# Editing an antibody against a Vogelbacteria deaminase domain protein

The target is a CMP/dCMP-type deaminase domain-containing protein from a Candidatus Vogelbacteria bacterium, and the binder is an antibody Fv.

Target: MNTKRTFRELALDIGRRSPCKIQVGAVLSDRKGRVISWGWNHYDDAHKSTVHAEEYAFKRANPDRIKTGGITLTVAGSHCNNHTSVYSRPCIGRCLKLVLKHKIKIIEYTTREGGWEKITVSSIK

Starting design: VH: EVQLQQSGPELEKPGASVKISCMASGYTFTYYGMNWVKQSNGKSLEWIGNIDPGNGKTRYNQKFKDKATLTVDKSSSTAYMQLKSLTSEDSAVYYCARGDGDDPKREALDYWGQGTSVTVSS VL: DIVMTQSPATLSVTPGDRVSLSCRASQSIDYYLHWYQQKSHESPRLLIKYAVLTTIPSRFSGSGSGSDFTLSINSVEPEDVGVYYCQNSGGSPWTFGSGTKLEIK

The predicted pose of the binder on its target:
Amino acid sequence: MNTKRTFRELALDIGRRSPCKIQVGAVLSDRKGRVISWGWNHYDDAHKSTVHAEEYAFKRANPDRIKTGGITLTVAGSHCNNHTSVYSRPCIGRCLKLVLKHKIKIIEYTTREGGWEKITVSSIK
Amino acid sequence: EVQLQQSGPELEKPGASVKISCMASGYTFTYYGMNWVKQSNGKSLEWIGNIDPGNGKTRYNQKFKDKATLTVDKSSSTAYMQLKSLTSEDSAVYYCARGDGDDPKREALDYWGQGTSVTVSS
Amino acid sequence: DIVMTQSPATLSVTPGDRVSLSCRASQSIDYYLHWYQQKSHESPRLLIKYAVLTTIPSRFSGSGSGSDFTLSINSVEPEDVGVYYCQNSGGSPWTFGSGTKLEIK
């Protein structure tokens, strides 16, 4: 039996590792449909700060695989107690800066309605 | 499909009050903030304020806090704006506009109603 | 209040031109800048949110951060006629620029 999860399903599953009230998972994938890395939001005790799922996914990624272009960032958010969907667009501060730094063209994320939205960084070719 | 349907044009006398409605459909009303915007002379846009339909909390542009009152009726998915003590300066087109559901203090306005013209005659 | 300054006030172009519209904030608003298009007798329509993001592929792109922002149209078409507004949501109250009117020569 050959069963393959979508990157959306994988992001949801990764998010369940989060200890946070709002669980967020992030997956970076290439144009060939292969996972580059993943991450989840958590608290960094050493720096007394929250680590965003996207930040963690980028930190764990091999940068050479990102440079080839055609990279999609898939982000999923849910409530820890009932797994209802949470709006999960990458934050404007740190996460959007990382998206622009790495020239990620396509971002997809969960909406509150239980669906997904796909957006394009309009300044990236 | 997200739609914001506003009430029709208003013609009022100075000193009167008017209440504009904005009926939302195609989405969960309580998940998104409702904003109101004034457009004067077909040009200048001014944010009046917003309301959280889930709990009724409002934020107002200081310029409008003594002019406008924002309310919601969750059961009908309808937002309201009342303008009081009308003067000719209040003659404008008024829009309701939905926040995009991100941070309610810093969001974009992703869907707009068709506008309600208010004319205050002397 | 954060003042949003748009330039030029009016831009007359030929179809096919690549054009850029400027929006400058009086203080930093990071990426909390949105662009709207308003055609004659219509409501504003969101084109670009958070300076650079769009849900609909188009000839429009946004760039900039902090206090200087640009909306670009890579090949103007007749239906692009209208007024373009930038909007700050990074500080309270939210404020709009005075608009750039795009017209065809």

Numbering runs sequentially along each chain. All structures and binding effects here come from evaluating computer-modelled interfaces, not from measurement.

Light-chain CDR-L1 starts against the target's I92 and its helical L96, K97 and L100. CDR-L2 touches the target's R89 and I92 and runs along I119 to S122, pairing backbone to backbone. Heavy-chain CDR-H1 meets the target's R112 and E113, while CDR-H3 reaches Y87 and R89. Each candidate is compared with the parent sequence, the best design so far.

## Light-chain Y31T/Y32R

Light-chain Y31 rests on the target's L96, K97 and L100, and Y32 on I92. Is Y31T/Y32R harmful or helpful?

Result: Very harmful, the prediction says. No reliable bound arrangement emerges. Trading both rings for a small polar group and a charge probably suits this largely hydrophobic patch poorly.

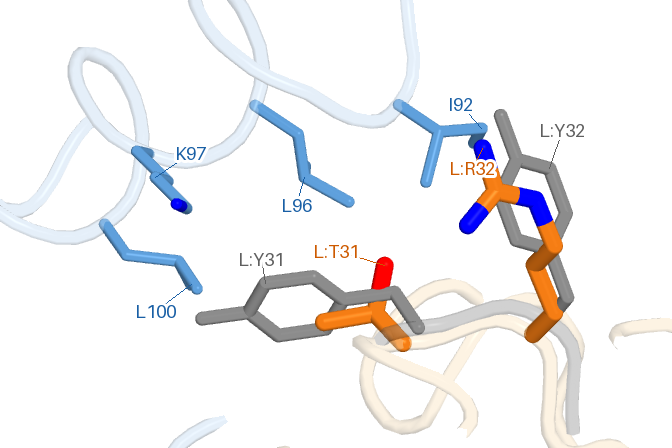
Light-chain Y31T/Y32R near the target's I92, L96, K97 and L100, with old side chains gray, new ones orange and target residues blue. Throughout, dashed lines are the polar contacts of just the one model drawn; the description keeps to bonds found in a majority of the models.

## Heavy-chain D100A

Heavy-chain D100, in CDR-H3, only grazes the target's Y87. Is binding diminished in the D100A variant?

Result: No, predicted binding is about the same, and the parent sequence stays. Alanine grazes Y87 too, so the acid seems to contribute little here.

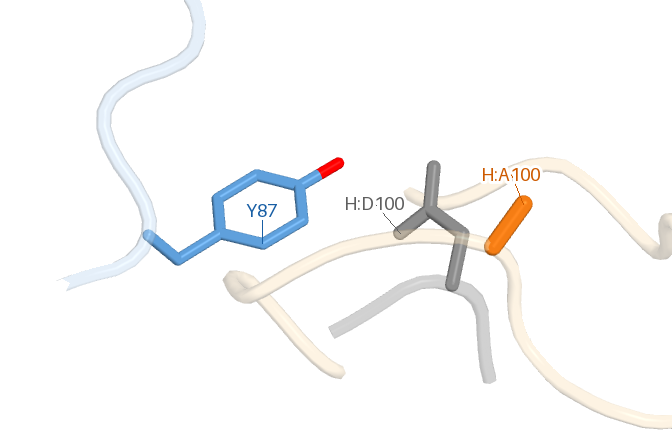
Heavy-chain D100A beside the target's Y87.

## Light-chain T54Q/T55V

In CDR-L2, light-chain T54 pairs with the backbone of the target's T120 and touches S122, while T55 brushes E117, K118 and I119. Does T54Q/T55V leave binding intact?

Result: Yes, and it improves predicted binding, so both edits enter the parent sequence. Q54 keeps the backbone pairing, lies against T120 and hydrogen-bonds to S122. V55 makes no lasting contact. Glutamine's longer reach may explain the gain, though neither edit is tested alone.

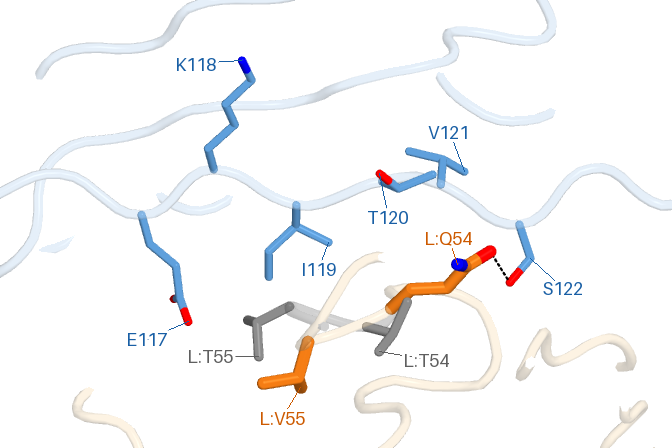
Light-chain T54Q/T55V along the target's E117 to S122.

## Heavy-chain Y31F

Heavy-chain Y31, in CDR-H1, now leans on the target's R112 and makes a backbone hydrogen bond with it. How does binding shift, if at all, with Y31F?

Result: It shifts downward in the model. Phenylalanine touches R112 and E113, but the hydrogen bond disappears. Tyrosine's hydroxyl may suit these charged neighbours better.

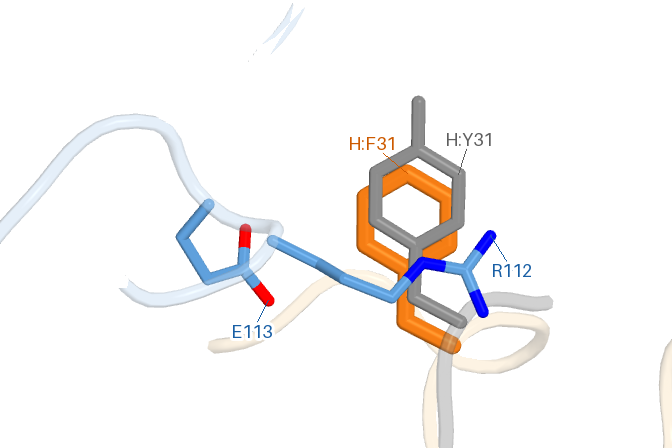
Heavy-chain Y31F with the target's R112 and E113.

## Light-chain V52L

Light-chain V52, in CDR-L2, contacts the target's L96 and L100 and hydrogen-bonds to S122 through its backbone. Is V52L likely to gain or lose affinity?

Result: It is predicted to lose affinity. Leucine keeps L100 and S122 but loses L96, while light-chain Y31 leaves K97 and L53 leaves I107. Its shape may unsettle the local packing without reaching anything new.

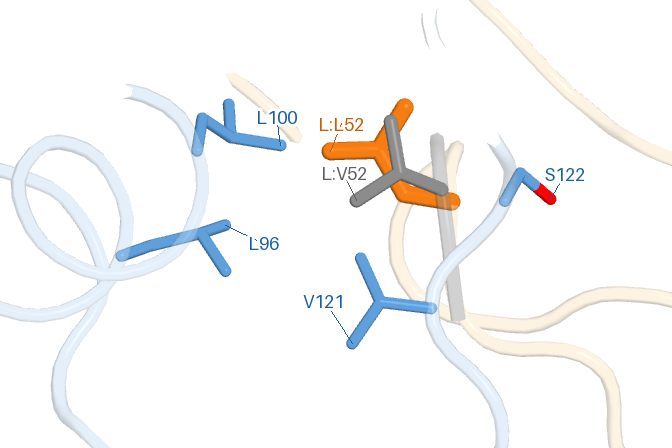
Light-chain V52L among the target's L96, L100, V121 and S122.

## Light-chain L53W/Q54T

Light-chain L53 nestles against the target's R89, I107 and I119, and Q54 engages T120 and S122. Does L53W/Q54T hurt or help?

Result: It hurts greatly in the prediction, which finds no dependable complex. Threonine was tolerated at 54 in the starting design, so crowding by tryptophan is the likelier cause.

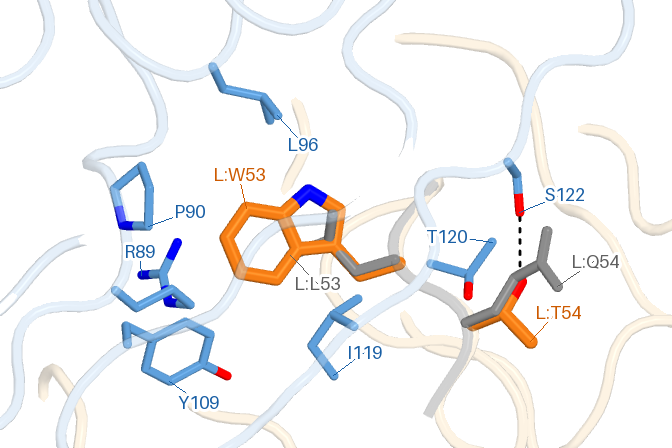
Light-chain L53W/Q54T near the target's R89, Y109, I119, T120 and S122.

## Heavy-chain Y31Q/Y32R with light-chain Y50Q

Heavy-chain Y31 and Y32 touch the target's R112 and E113 respectively. Light-chain Y50, in CDR-L2, covers R89 and I92. Do these edits diminish binding?

Result: Yes, modelled binding is diminished. R32 forms a salt bridge with E113, and Q50 retains its partners, but Q31 leaves R112 for E113. The new charge pair may not make up for the lost rings.

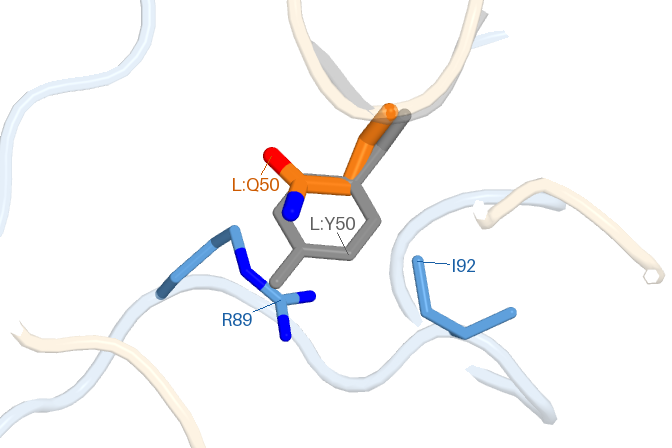
Light-chain Y50Q with the target's R89 and I92.

## Heavy-chain G101D

Heavy-chain G101, in CDR-H3, makes a backbone hydrogen bond with the target's R112. Does G101D leave binding intact?

Result: Yes, and predicted binding improves, so G101D joins the parent sequence. D101 sits against Y87 and forms a salt bridge with R89. Heavy-chain D100 also pairs with R89 as D102 lets go, and light-chain Y50 hydrogen-bonds to it. An acid here appears well placed to meet the arginine's positive charge.

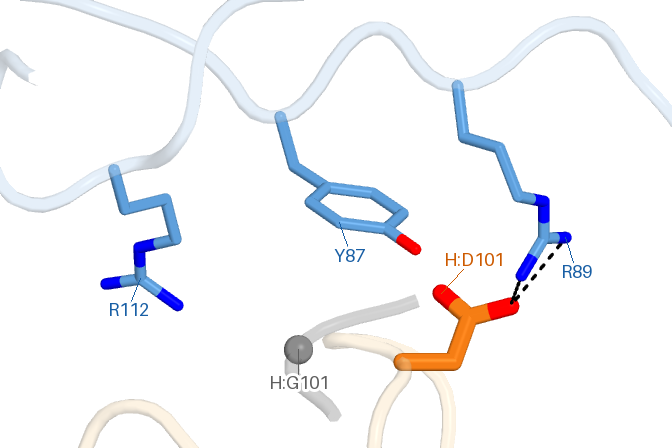
Heavy-chain G101D with the target's Y87, R89 and R112.

## Heavy-chain Y31F/N55D

Heavy-chain Y31 now rests on the target's R112 and E113, while N55, in CDR-H2, has no lasting contact. Which way does binding shift with Y31F/N55D?

Result: Downward, as computed. F31 keeps both partners and adds a backbone hydrogen bond to R112, and D55 stays unengaged, but heavy-chain D100 loses its bonds to Y87 and R89. This echoes Y31F alone and suggests the R112 bond was not the deciding factor.

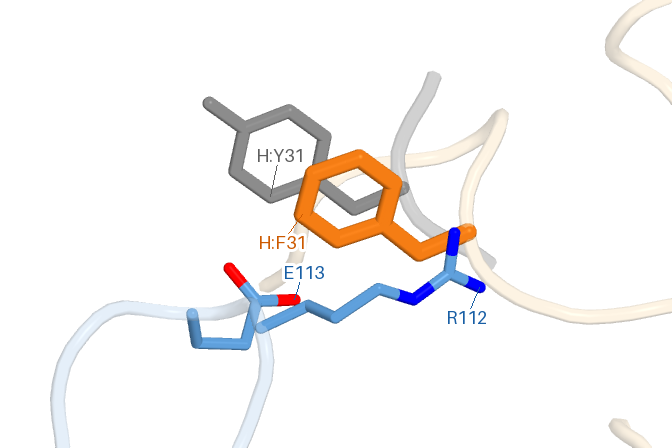
Heavy-chain Y31F beside the target's R112 and E113.

## Heavy-chain Y31H with light-chain Y32L/Y50L

Heavy-chain Y31 touches the target's R112 and E113. Light-chain Y32 and Y50 share I92, and Y50 also contacts and hydrogen-bonds to R89. Should this candidate gain or lose affinity?

Result: It is expected to lose a great deal. H31 keeps R112 but not E113. Both leucines reach I92, but L50 misses R89, and light-chain K49 comes near that like charge. Hydrophobicity alone seems unable to replace these tyrosines.

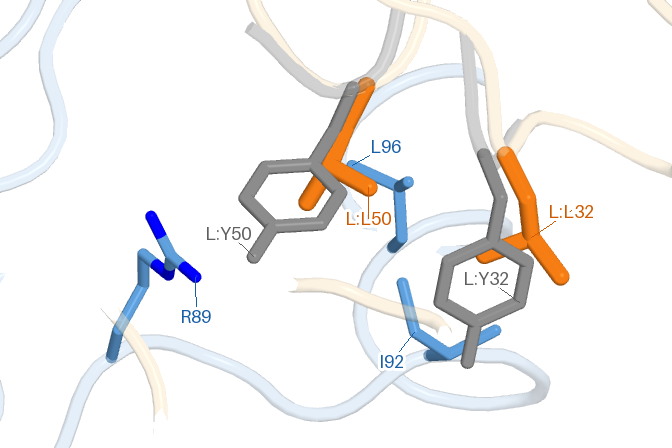
Light-chain Y32L/Y50L near the target's R89, I92 and L96.

## Heavy-chain Y31L/D102W with light-chain Y50D

Heavy-chain Y31 lies on the target's R112 and E113, and D102 on Y87 and R112. Light-chain Y50 spans R89 and I92. Is this combination harmful or helpful?

Result: Harmful, by prediction. L31 keeps its partners, but W102 only skims R112. D50 forms a salt bridge with R89 while heavy-chain D101 loses its own, so the new acid may merely displace an existing partner.

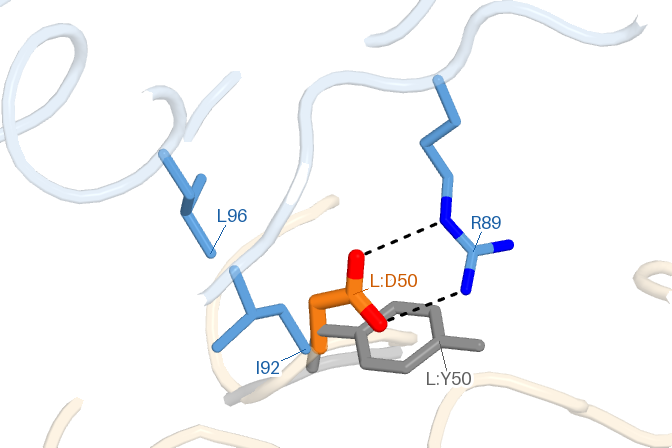
Light-chain Y50D near the target's R89, I92 and L96.

## Heavy-chain T28E with light-chain Y32Q

Heavy-chain T28, in CDR-H1, makes a backbone hydrogen bond to the target's E113, and light-chain Y32 covers I92. Is binding diminished in this candidate?

Result: Yes, sharply, in the model. E28 keeps the bond but brings its acid against E113, and Q32 hardly reaches I92. Charge repulsion, lost hydrophobic cover or both could be responsible.

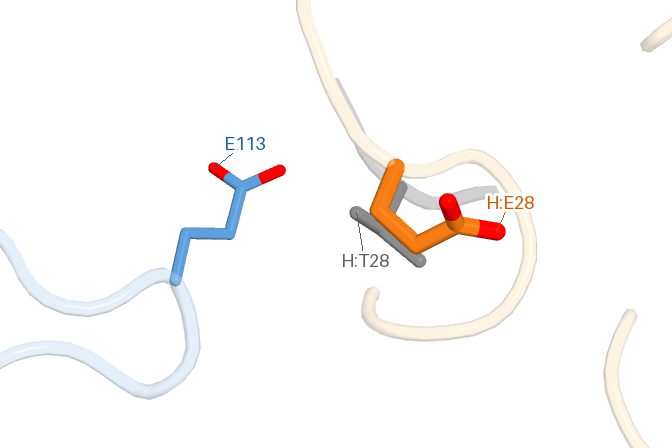
Heavy-chain T28E beside the target's E113.

## Heavy-chain D110R

Heavy-chain D110, in CDR-H3, has no persistent contact with the target. Does D110R leave binding intact?

Result: Yes, predicted binding is essentially untouched, and the parent sequence stays. R110 forms a salt bridge with the target's E117, but heavy-chain D100 ends up near that same acid, and both D100 and light-chain Y50 lose their bonds to R89. The changes may cancel.

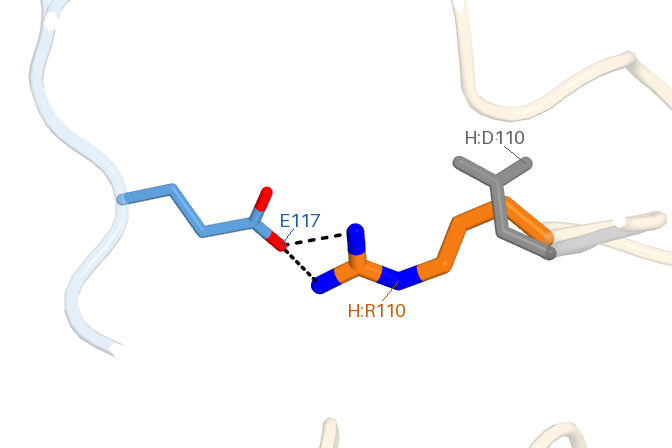
Heavy-chain D110R with the target's E117.

## Heavy-chain D110R with light-chain Y31L/V52W

Heavy-chain D110 is unengaged. Light-chain Y31 rests on the target's L96, K97 and L100, and V52 contacts L96, L100 and S122. How does binding shift with these edits?

Result: It shifts upward in the prediction, and all three enter the parent sequence. R110 again pairs with E117. L31 adds I92, W52 gives up L96 but lies over S122 and I124, and light-chain D30 gains a salt bridge with K97. Since D110R alone was neutral, broader hydrophobic coverage by the light-chain pair is a plausible reason.

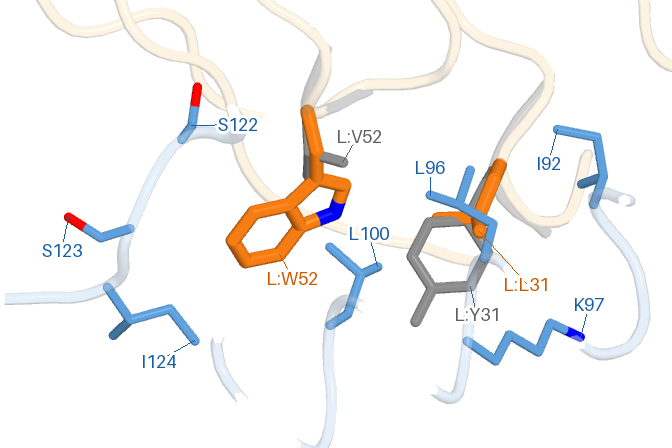
Light-chain Y31L/V52W with the target's I92, L96, K97, L100, S122 and I124.

## Heavy-chain D101G with light-chain Q54S

Heavy-chain D101 engages the target's Y87 and R89, and light-chain Q54 lies on T120. Is this candidate likely to gain or lose affinity?

Result: A large loss is predicted. Glycine forfeits the salt bridge and scarcely touches Y87. Serine retains only the backbone pairing with T120. Both losses probably matter, consistent with the earlier gains involving these positions.

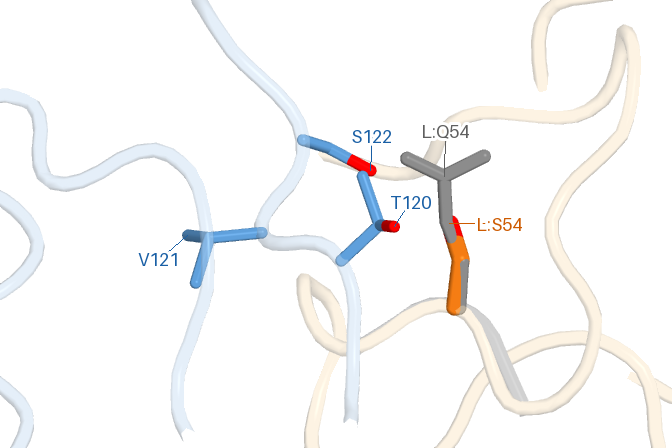
Light-chain Q54S along the target's T120, V121 and S122.

## Light-chain L31H/W52L/P93V

Light-chain L31 spans the target's I92, L96, K97 and L100, and W52 covers L100, S122 and I124. P93, in CDR-L3, has no regular partner. Is L31H/W52L/P93V harmful or helpful?

Result: Severely harmful, as modelled. H31 loses K97 and L100, L52 misses I124, and light-chain D30 loses its salt bridge. Reduced coverage is the likely cause, though V93, still out of contact, could alter its loop's shape.

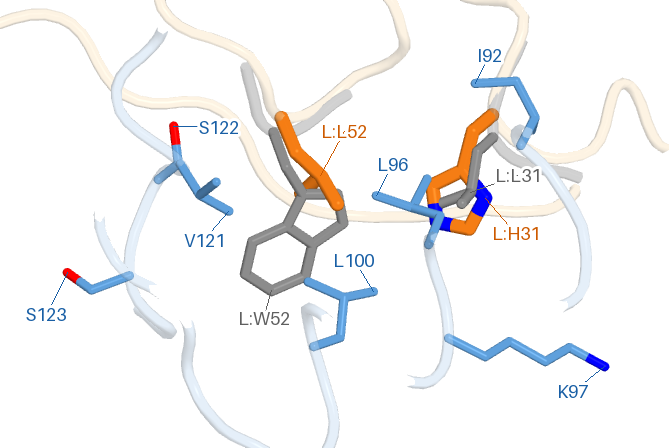
Light-chain L31H/W52L near the target's I92, L96, K97, L100 and S122.

## Light-chain Y50T

Light-chain Y50 lies across the target's R89 and I92. Is binding diminished in the Y50T variant?

Result: Yes, predicted binding is diminished. Threonine touches I92 and L96 but leaves R89, suggesting that the broad ring covers the arginine in a way a short side chain cannot.

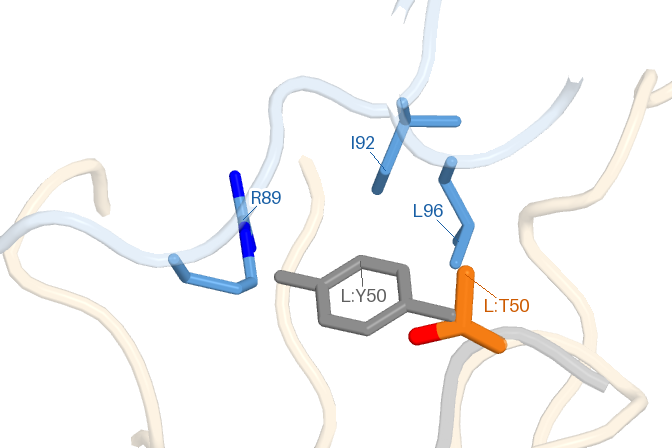
Light-chain Y50T near the target's R89, I92 and L96.

## The final design and what the target wants

The best design carries heavy-chain G101D/D110R and light-chain Y31L/V52W/T54Q/T55V. It is predicted to bind far better than the start, with a confidently modelled interface.

Final design: VH: EVQLQQSGPELEKPGASVKISCMASGYTFTYYGMNWVKQSNGKSLEWIGNIDPGNGKTRYNQKFKDKATLTVDKSSSTAYMQLKSLTSEDSAVYYCARGDDDDPKREALRYWGQGTSVTVSS VL: DIVMTQSPATLSVTPGDRVSLSCRASQSIDLYLHWYQQKSHESPRLLIKYAWLQVIPSRFSGSGSGSDFTLSINSVEPEDVGVYYCQNSGGSPWTFGSGTKLEIK

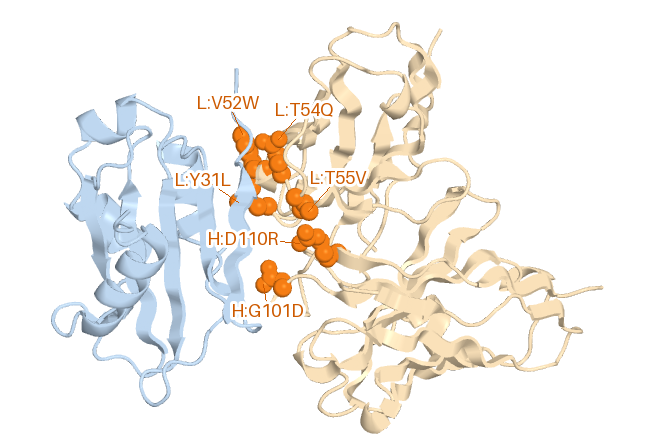
The whole final complex, with the target pale blue, the binder pale orange and side chains that differ from the start as orange spheres.

The predictions favor hydrophobic cover over the target's I92, L96, L100 and I124, supplied by light-chain L31, Y32 and W52. They favor keeping CDR-L2 paired with the backbone of T120 and S122, with a leucine-sized residue at light-chain 53 and a long polar one at 54. Several of these preferences rest on combined edits.

Around the target's Y87 and R89, they favor an acid at heavy-chain 101 and tyrosine at light-chain 50. Beside R112 and E113, they favor tyrosine at heavy-chain 31. Arginine at heavy-chain 110 can pair with E117 but brings no predicted gain alone.

The candidates that fare poorly suggest avoiding small or polar residues over the hydrophobic patch, leucine at light-chain 52, bulk at light-chain 53, an acid facing E113, and new salt bridges that cost an existing ring or charge pair.